Interviewer: The target is a Deinococcus protein containing a glycoside hydrolase family 19 catalytic domain: MITKTLIQALNPNLKQPDVTADKLQKAADQYGINTKLRVAHWLAQLTAESSLVPQEENLNYSAKRLCQVWPSRFPSMEAAQSCAMNPEALGNKVYGGRMGNTQPGDGYKYRGRGFIQLTGRNNYTHYGQKTGFDLVNNPDLLLQIGVSAQTAAAFWQDHNINVYADKNDIEGVTRAINGGLTGLQSRQAYFQKIMSLLS

The starting minibinder is: MRSRRERERDAELLELIAAILRPLRRDFRELAAEGHDEMVRKVFAFRDRVRRNPRSPRETYRALVAFQDRVDAFLDANQ

A model of the two together, with the target as the first chain:
């Protein structure tokens, strides 16, 4: 159902389209994303979130950019200096002490990774247990296409997103993946394209 | 009519708007994961208000900064 041709239609710039299609299909089968409608909703969301590439959060900001993006946290160039061009310092400053990041260095260590930008020690622990990958001790595994695909599918199952997908409720699906803040129109466009291609 | 300099500033502000939404999306995911349903509703209400009432890029950026401060303060208080 998930073919090289389908995913290339969604992102023609994929570097490993055969591997990506294979790993997405295997994860879909393993976690019950097993109807045309479920697959179409799942792939529409992943395409909108990551363009079907496992992403690593970029925390390498200039001092000027820190002031522009977080003007209250970094009200001056001087305030931004300790985190500027320093992804570890920035990650630990903005994510430390949140999402289970209670150990020194956790904020950067458990920065966003994968198709769904999994973030925080609590999430790495939970989905590590659910998928069987030791994500807490090996967070970069989420940059591997297969691990990223299984984690995304496990998240989908864990949040019962099939209930919304089966009702063809794209707003409900988008909300359940915590993606409803932006991009609903593009998610609808991806969904319609995938449904057409699966016909 | 808008000058070349004004169009260039507006384009920069639109890029900043896109950039500030990145950390706000992460904070939203945290709010939802921690079960802060009332604050999640406020984030959606803010988004809907901004989309229904288009503003200049400068006004939009200022609104996003103010809302980011409210979300940050909430998350800091609920750690």
């Amino acid at each position: 159902m998930i073919t090289k041709t389908l995913i290339q239609a969604l992102n023609p710039n994929l570097k490993q389209p055969d591997v990506t299609a294979d790993k997405l299909q295997k994860a879909a089968d393993q976690y019950g994303i097993n109807t045309k409608l479920r697959v179409a909703h799942w792939l529409a969301q992943l395409t909108a979130e990551s363009s079907l590439v496992p992403q690593e959060e970029n925390l390498n900001y200039s001092a000027k950019r820190l002031c522009q993006v977080w003007p209250s946290r970094f009200p001056s160039m001087e305030a931004a200096q300790s985190c500027a061009m320093n992804p570890e310092a920035l990650g630990n400053k903005v994510y430390g002490g949140r999402m289970g990041n209670t150990q020194p260095g956790d904020g950067y260590k458990y920065r966003g990774r994968g198709f769904i930008q999994l973030t925080g020690r609590n999430n790495y622990t939970h989905y590590g247990q659910k998928t069987g990958f030791d994500l807490v001790n090996n967070p970069d595994l989420l940059l591997q296409i297969g691990v990223s695909a299984q984690t995304a599918a496990a998240f989908w199952q864990d949040h019962n997103i099939n209930v919304y997908a089966d009702k063809n409720d794209i707003e409900g699906v988008t909300r359940a993946i915590n993606g409803g803040l932006t991009g609903l129109q593009s998610r609808q466009a991806y969904f319609q394209k995938i449904m057409s291609l699966l016909s | 009519m808008r000058s070349r300099r004004e169009r260039e500033r507006d384009a920069e502000l639109l890029e900043l708007i896109a950039a500030i939404l990145r950390p706000l999306r992460r904070d939203f995911r945290e709010l939802a994961a921690e079960g802060h349903d009332e604050m999640v509703r406020k984030v959606f209400a803010f988004r809907d208000r901004v989309r229904r009432n288009p503003r200049s890029p400068r006004e939009t950026y200022r609104a996003l900064v103010a809302f980011q401060d409210r979300v940050d303060a909430f998350l800091d208080a609920n750690q």

What does the site look like?

Designer: The binder's three helices meet target helices and loops. One flank offers Arg65, Val69, Trp70 and Pro71, another runs from Arg175 to Thr182, and the site also includes Glu49, Glu57, Tyr95 and Arg98. All structures and outcomes here are computed, not measured.

Interviewer: What's the verdict on L21T, R25Q and R47L together?

Designer: Neutral, with predicted binding unchanged. On helix 1, Thr21 keeps leucine's contact with target Thr182, while Gln25 trades a salt bridge to target Glu49 for contact with Asn178. On helix 2, Leu47 loses arginine's hydrogen bond to the target's Gly180 backbone. New contacts elsewhere may compensate. The starting design remains the current lead.

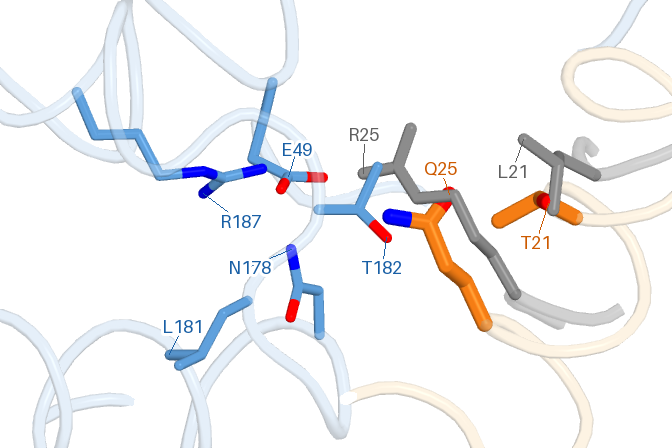
R25Q and L21T near target Glu49, Asn178, Leu181 and Thr182, with old side chains gray, new ones orange and target residues blue. Throughout, dashed lines are the polar contacts of just the one model drawn; some don't hold up in repeat predictions, and the text doesn't count them.

Interviewer: How should R25A, V43I and R47K compare with the current lead?

Designer: Likely comparable, so the lead stays. Ala25 gives up the bridge to target Glu49, which suggests it is dispensable. Ile43 and Lys47 still lie against target Leu181, as their predecessors do.

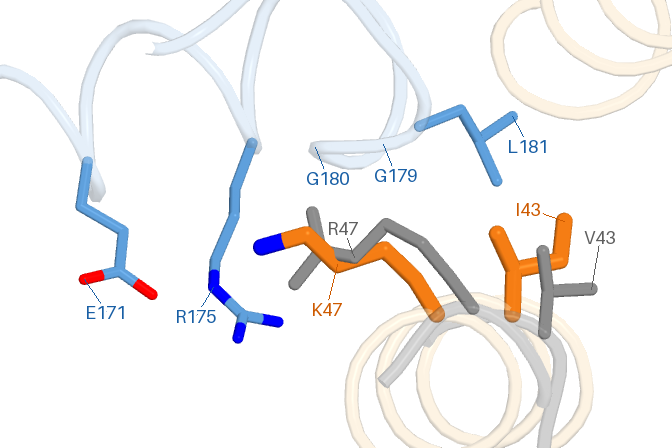
R47K and V43I near target Arg175, Gly180 and Leu181.

Interviewer: L24V with D27V: tighter, looser or the same?

Designer: Looser, by prediction. The shorter Val24 no longer reaches target Leu181, and Val27 cannot replace aspartate's salt bridge to target Arg98. Binder Glu30 lets go of Arg98 too. Losing polar partners for that arginine may hurt, though neither change is isolated.

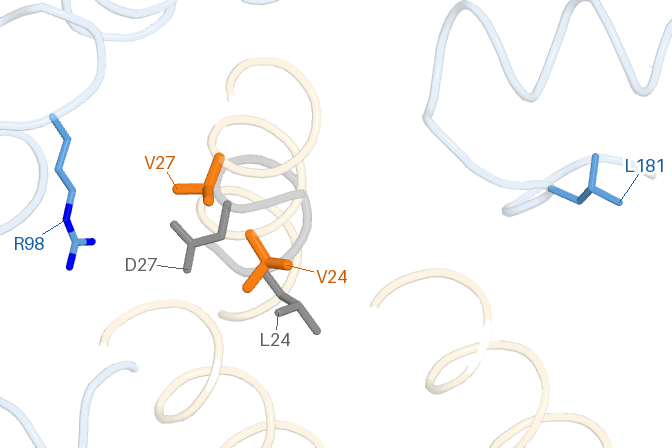
L24V and D27V with target Arg98 and Leu181.

Interviewer: Where does the mutant with F44A and Y61K land?

Designer: Far below the current lead in predicted binding. In the lead, Phe44 rests against target Arg175, and Tyr61 on helix 3 hydrogen-bonds to the target's Gln68 backbone. The mutant has no reliable placement, so I can't say which aromatic ring is missed more.

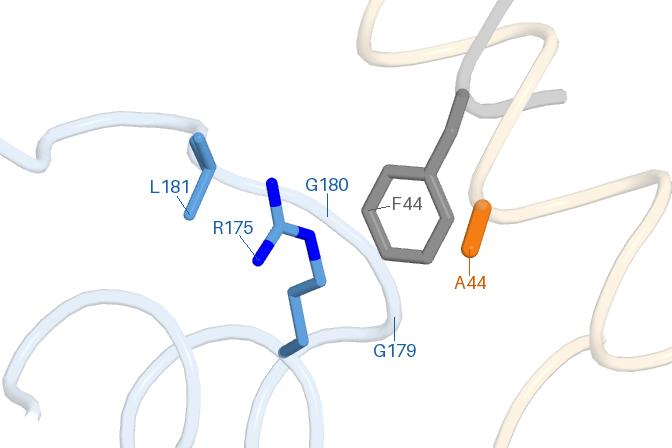
F44A near target Arg175, Gly179, Gly180 and Leu181.

Interviewer: What's the verdict on P23V and E30D?

Designer: Strongly unfavourable, with much weaker binding expected. The lead's Pro23 touches target Val69 and Trp70, while Glu30 contacts Met99 and pairs with Arg98. Aspartate may be too short for that job, but this is a guess, since the mutant's binding position is uncertain.

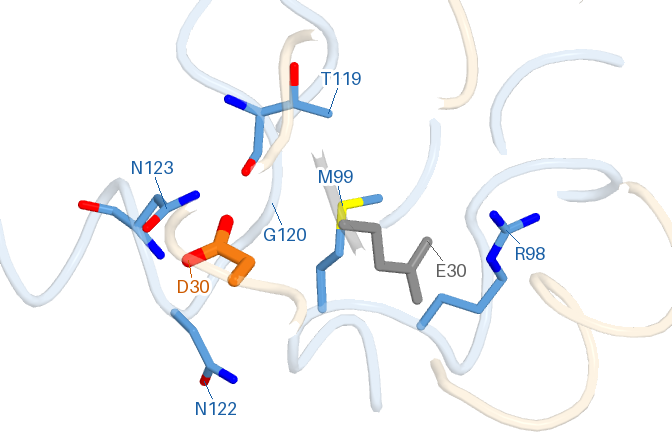
E30D, laid onto the earlier design's pose, near target Arg98, Met99 and Thr119.

Interviewer: What do you expect from P54K with D76E?

Designer: Likely improved binding, and this becomes the current lead. Neither loop position 54 nor position 76 on helix 3 touches the target consistently, before or after, so the contacts don't explain the gain.

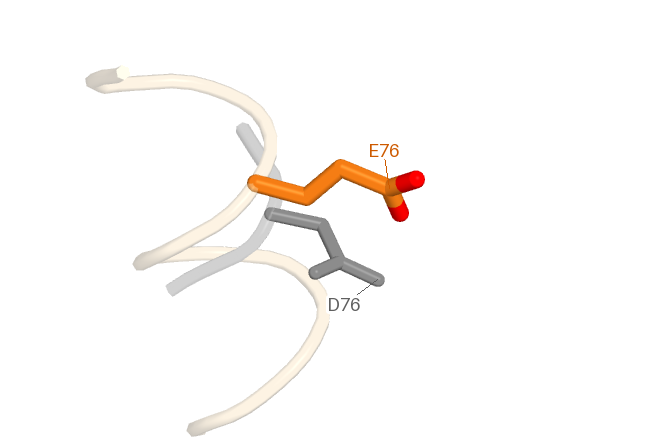
D76E, with no target residue close enough to be drawn.

Interviewer: Tighter, looser or the same for D27N, Y61I and Q79T?

Designer: Much looser in the prediction. The changes remove Asp27's charge pairing with target Arg98, Tyr61's hydrogen bond to target Gln68, and the terminal glutamine that grazes Arg98. No dependable pose emerges. Both mutants replacing Tyr61 fare badly, which casts suspicion there without isolating it.

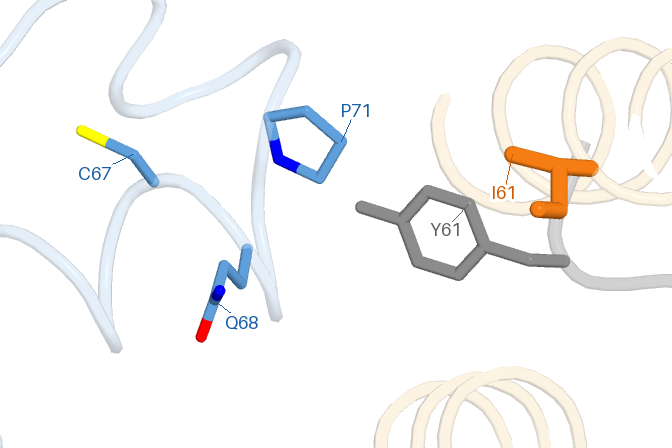
Y61I, laid onto the earlier design's pose, near target Cys67, Gln68 and Pro71.

Interviewer: Where do E15K and F44P put the design?

Designer: Below the current lead, as modelled. Lys15 loses glutamate's salt bridge and brings a positive charge to a position that pairs with target Arg65. Pro44 loses phenylalanine's contacts with target Arg175 and Gly179. Either could contribute.

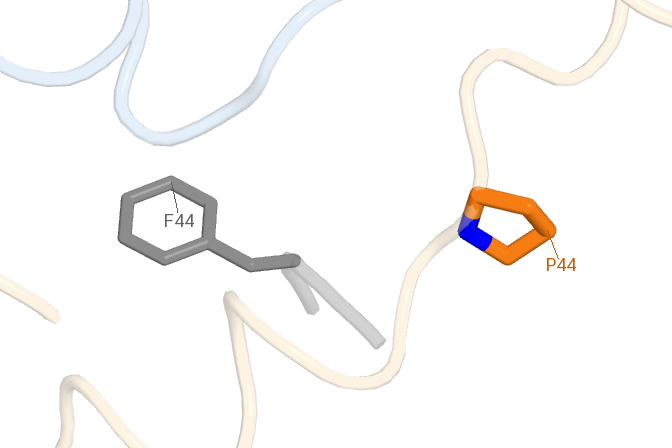
F44P, with the old binder laid onto the new pose and no target residue close enough to be drawn.

Interviewer: And the verdict on R25E with V65T?

Designer: Favourable: predicted binding improves, giving a new lead. Glu25 replaces the salt bridge to target Glu49 with a nearby like charge, yet hydrogen-bonds to Asn178 and Thr182 and touches Leu181. Thr65 sits against target Pro71 just as valine does. Binder Asp72 and Leu75 also engage target Arg98, so the gain may be spread around.

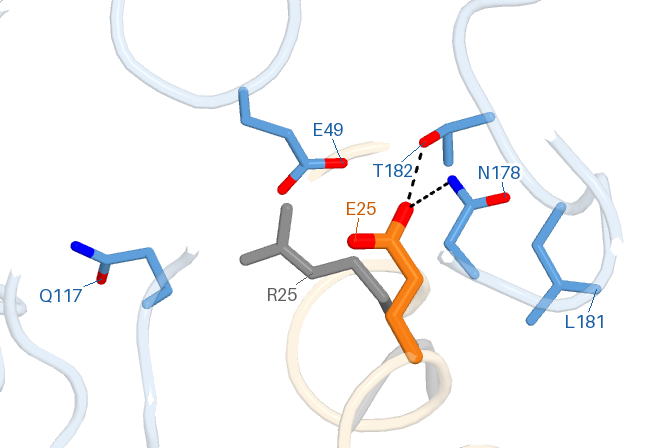
R25E near target Glu49, Asn178, Leu181 and Thr182.

Interviewer: How should I20V, P23N and D27N compare with that lead?

Designer: Likely improved, and all three carry forward. Val20 and Asn23 preserve contacts with target Val69 and Trp70 respectively. Asn27 turns the salt bridge to target Arg98 into a hydrogen bond, while binder Glu30 pairs with that arginine again. No single change earns the credit, but position 27 apparently needs no charge.

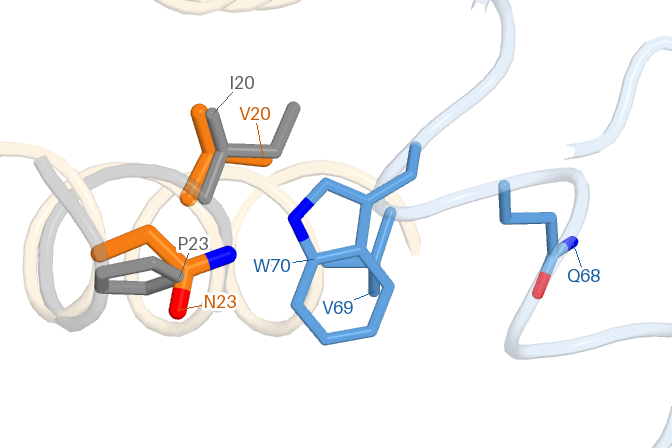
P23N and I20V beside target Gln68, Val69 and Trp70.

Interviewer: Is E25I with F46W tighter, looser or the same?

Designer: The same, computationally, so it isn't kept. Ile25 still touches target Asn178 and Leu181, shedding both the hydrogen bonds and the like charge near Glu49. Trp46 reaches target Leu181, where phenylalanine has no steady contact. Gains and losses may cancel.

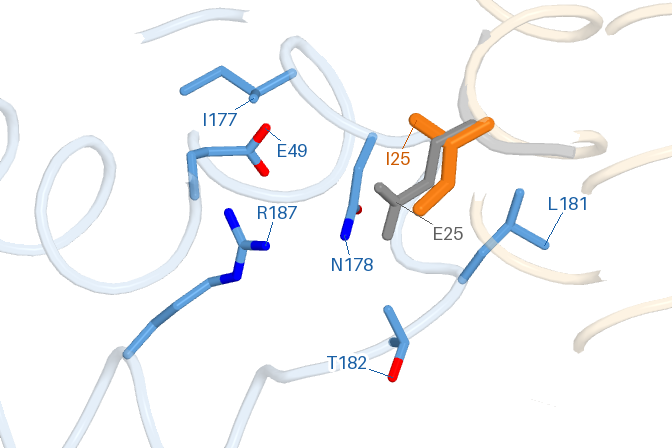
E25I near target Glu49, Asn178, Leu181 and Thr182.

Interviewer: Where does F44P with R47I land?

Designer: On par in the prediction, leaving the lead in place. Both positions lose contact with target Arg175 and stay near Gly179. Removing Arg47 also removes a like charge beside Arg175, which now pairs with binder Asp48. Proline is tolerated here, hinting that E15K causes the earlier drop, although the backgrounds differ.

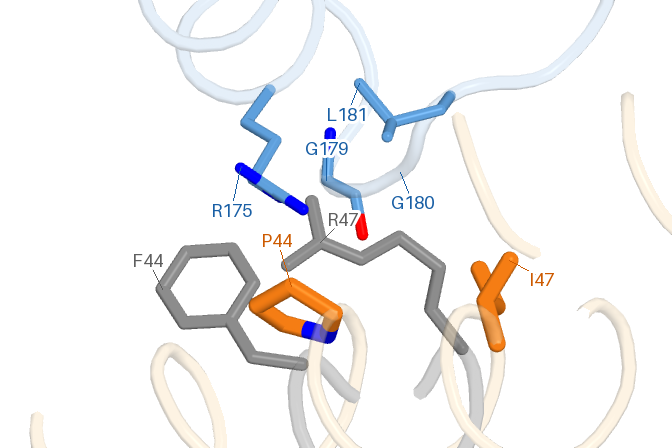
R47I and F44P near target Arg175, Gly179, Gly180 and Leu181.

Interviewer: What's the verdict on E25R and T65V?

Designer: Neutral, with no shift in expected binding and no new lead. Arg25 recovers the bridge to target Glu49 but loses the hydrogen bonds to Asn178 and Thr182, and Val65 keeps touching target Pro71. This reverses an earlier favourable pair, so its benefit seems to depend on the surrounding sequence.

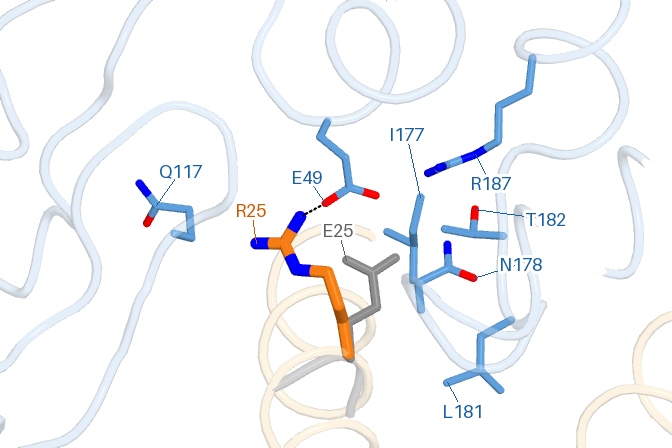
E25R near target Glu49, Gln117, Asn178 and Thr182.

Interviewer: What is the expected outcome for L24I with R26A?

Designer: Likely severely impaired binding. Leu24 only brushes target Leu181, so isoleucine has little contact to lose. Arg26 forms a salt bridge with target Glu57 and a hydrogen bond with Tyr95, and alanine reaches neither. That makes R26A the likelier cause.

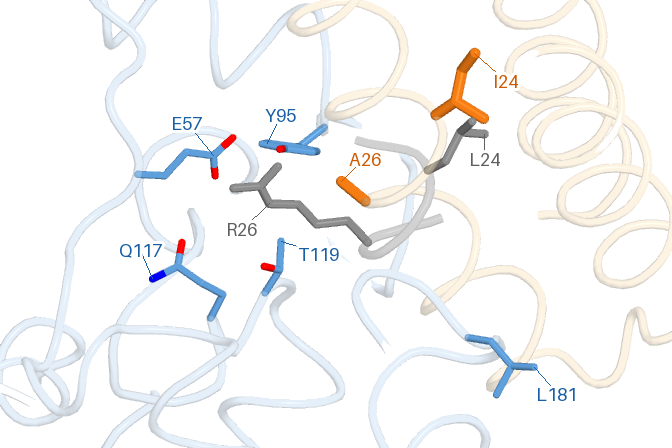
R26A and L24I with target Glu57, Tyr95, Gln117 and Leu181.

Interviewer: Tighter, looser or the same with F44M and D72E?

Designer: Predicted to be the same, so the lead holds. Met44 keeps the contact with target Arg175, suggesting a ring is optional. Glu72 retains the bridge to target Arg73 and swaps the one to Arg98 for a hydrogen bond with Trp70.

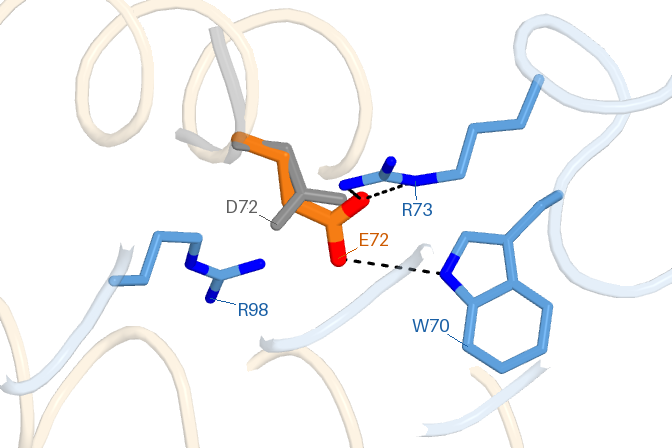
D72E near target Trp70, Arg73 and Arg98.

Interviewer: Where does the mutant with F28Y, E38D and R51E land?

Designer: On par, as modelled. Tyr28 keeps phenylalanine's contacts and adds hydrogen bonds to the target backbone at Arg175 and Ala176. Glu51 exchanges a bridge to target Glu171 for a backbone hydrogen bond at Leu181, and position 38 has no steady contact either way. The extra hydrogen bonds bring no clear gain, so the lead stays.

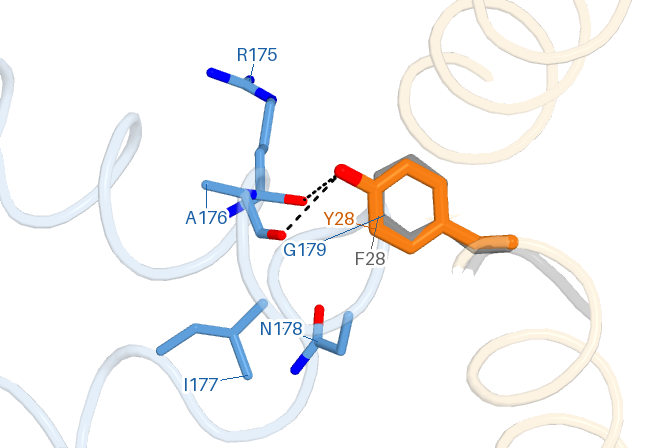
F28Y beside target Arg175, Ala176, Ile177, Asn178 and Gly179.

Interviewer: Which design is best overall?

Designer: The one carrying I20V, P23N, R25E, D27N, P54K, V65T and D76E. It has a confidently modelled interface and far better predicted binding than the start: MRSRRERERDAELLELIAAVLRNLERNFRELAAEGHDEMVRKVFAFRDRVRRNKRSPRETYRALTAFQDRVDAFLEANQ

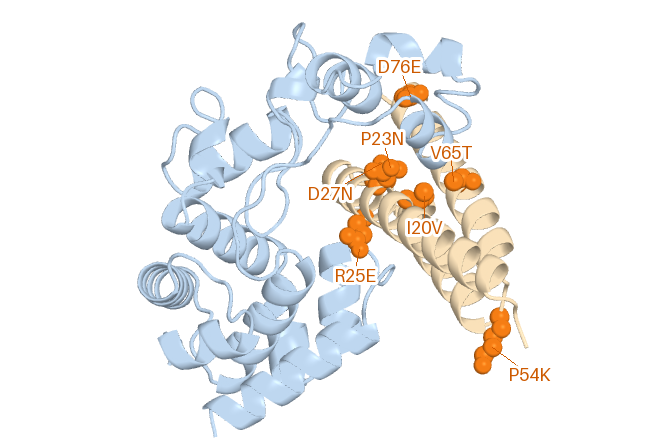
The final complex, with the target pale blue, the binder pale orange and side chains that differ from the start as orange spheres.

Interviewer: What does this target want from a binder?

Designer: The predictions favor arginine at binder position 26, reaching target Glu57 and Tyr95. They favor acidic partners for the target's arginines: Glu15 for Arg65, Glu30 for Arg98, and Asp72 and Glu76, which in the final model pair with both Arg73 and Arg98. Polar Asn27 also suits Arg98. Keep Tyr61 by target Gln68 and an aromatic residue at 28 against target Ile177 to Gly179. Binder positions 25, 44 and 47 accept varied side chains.

Avoid truncating Arg26, and be wary of replacing Tyr61, shortening Glu30, reversing Glu15's charge or putting valine at 23, 24 or 27. Each warning is an inference from mutants with several changes.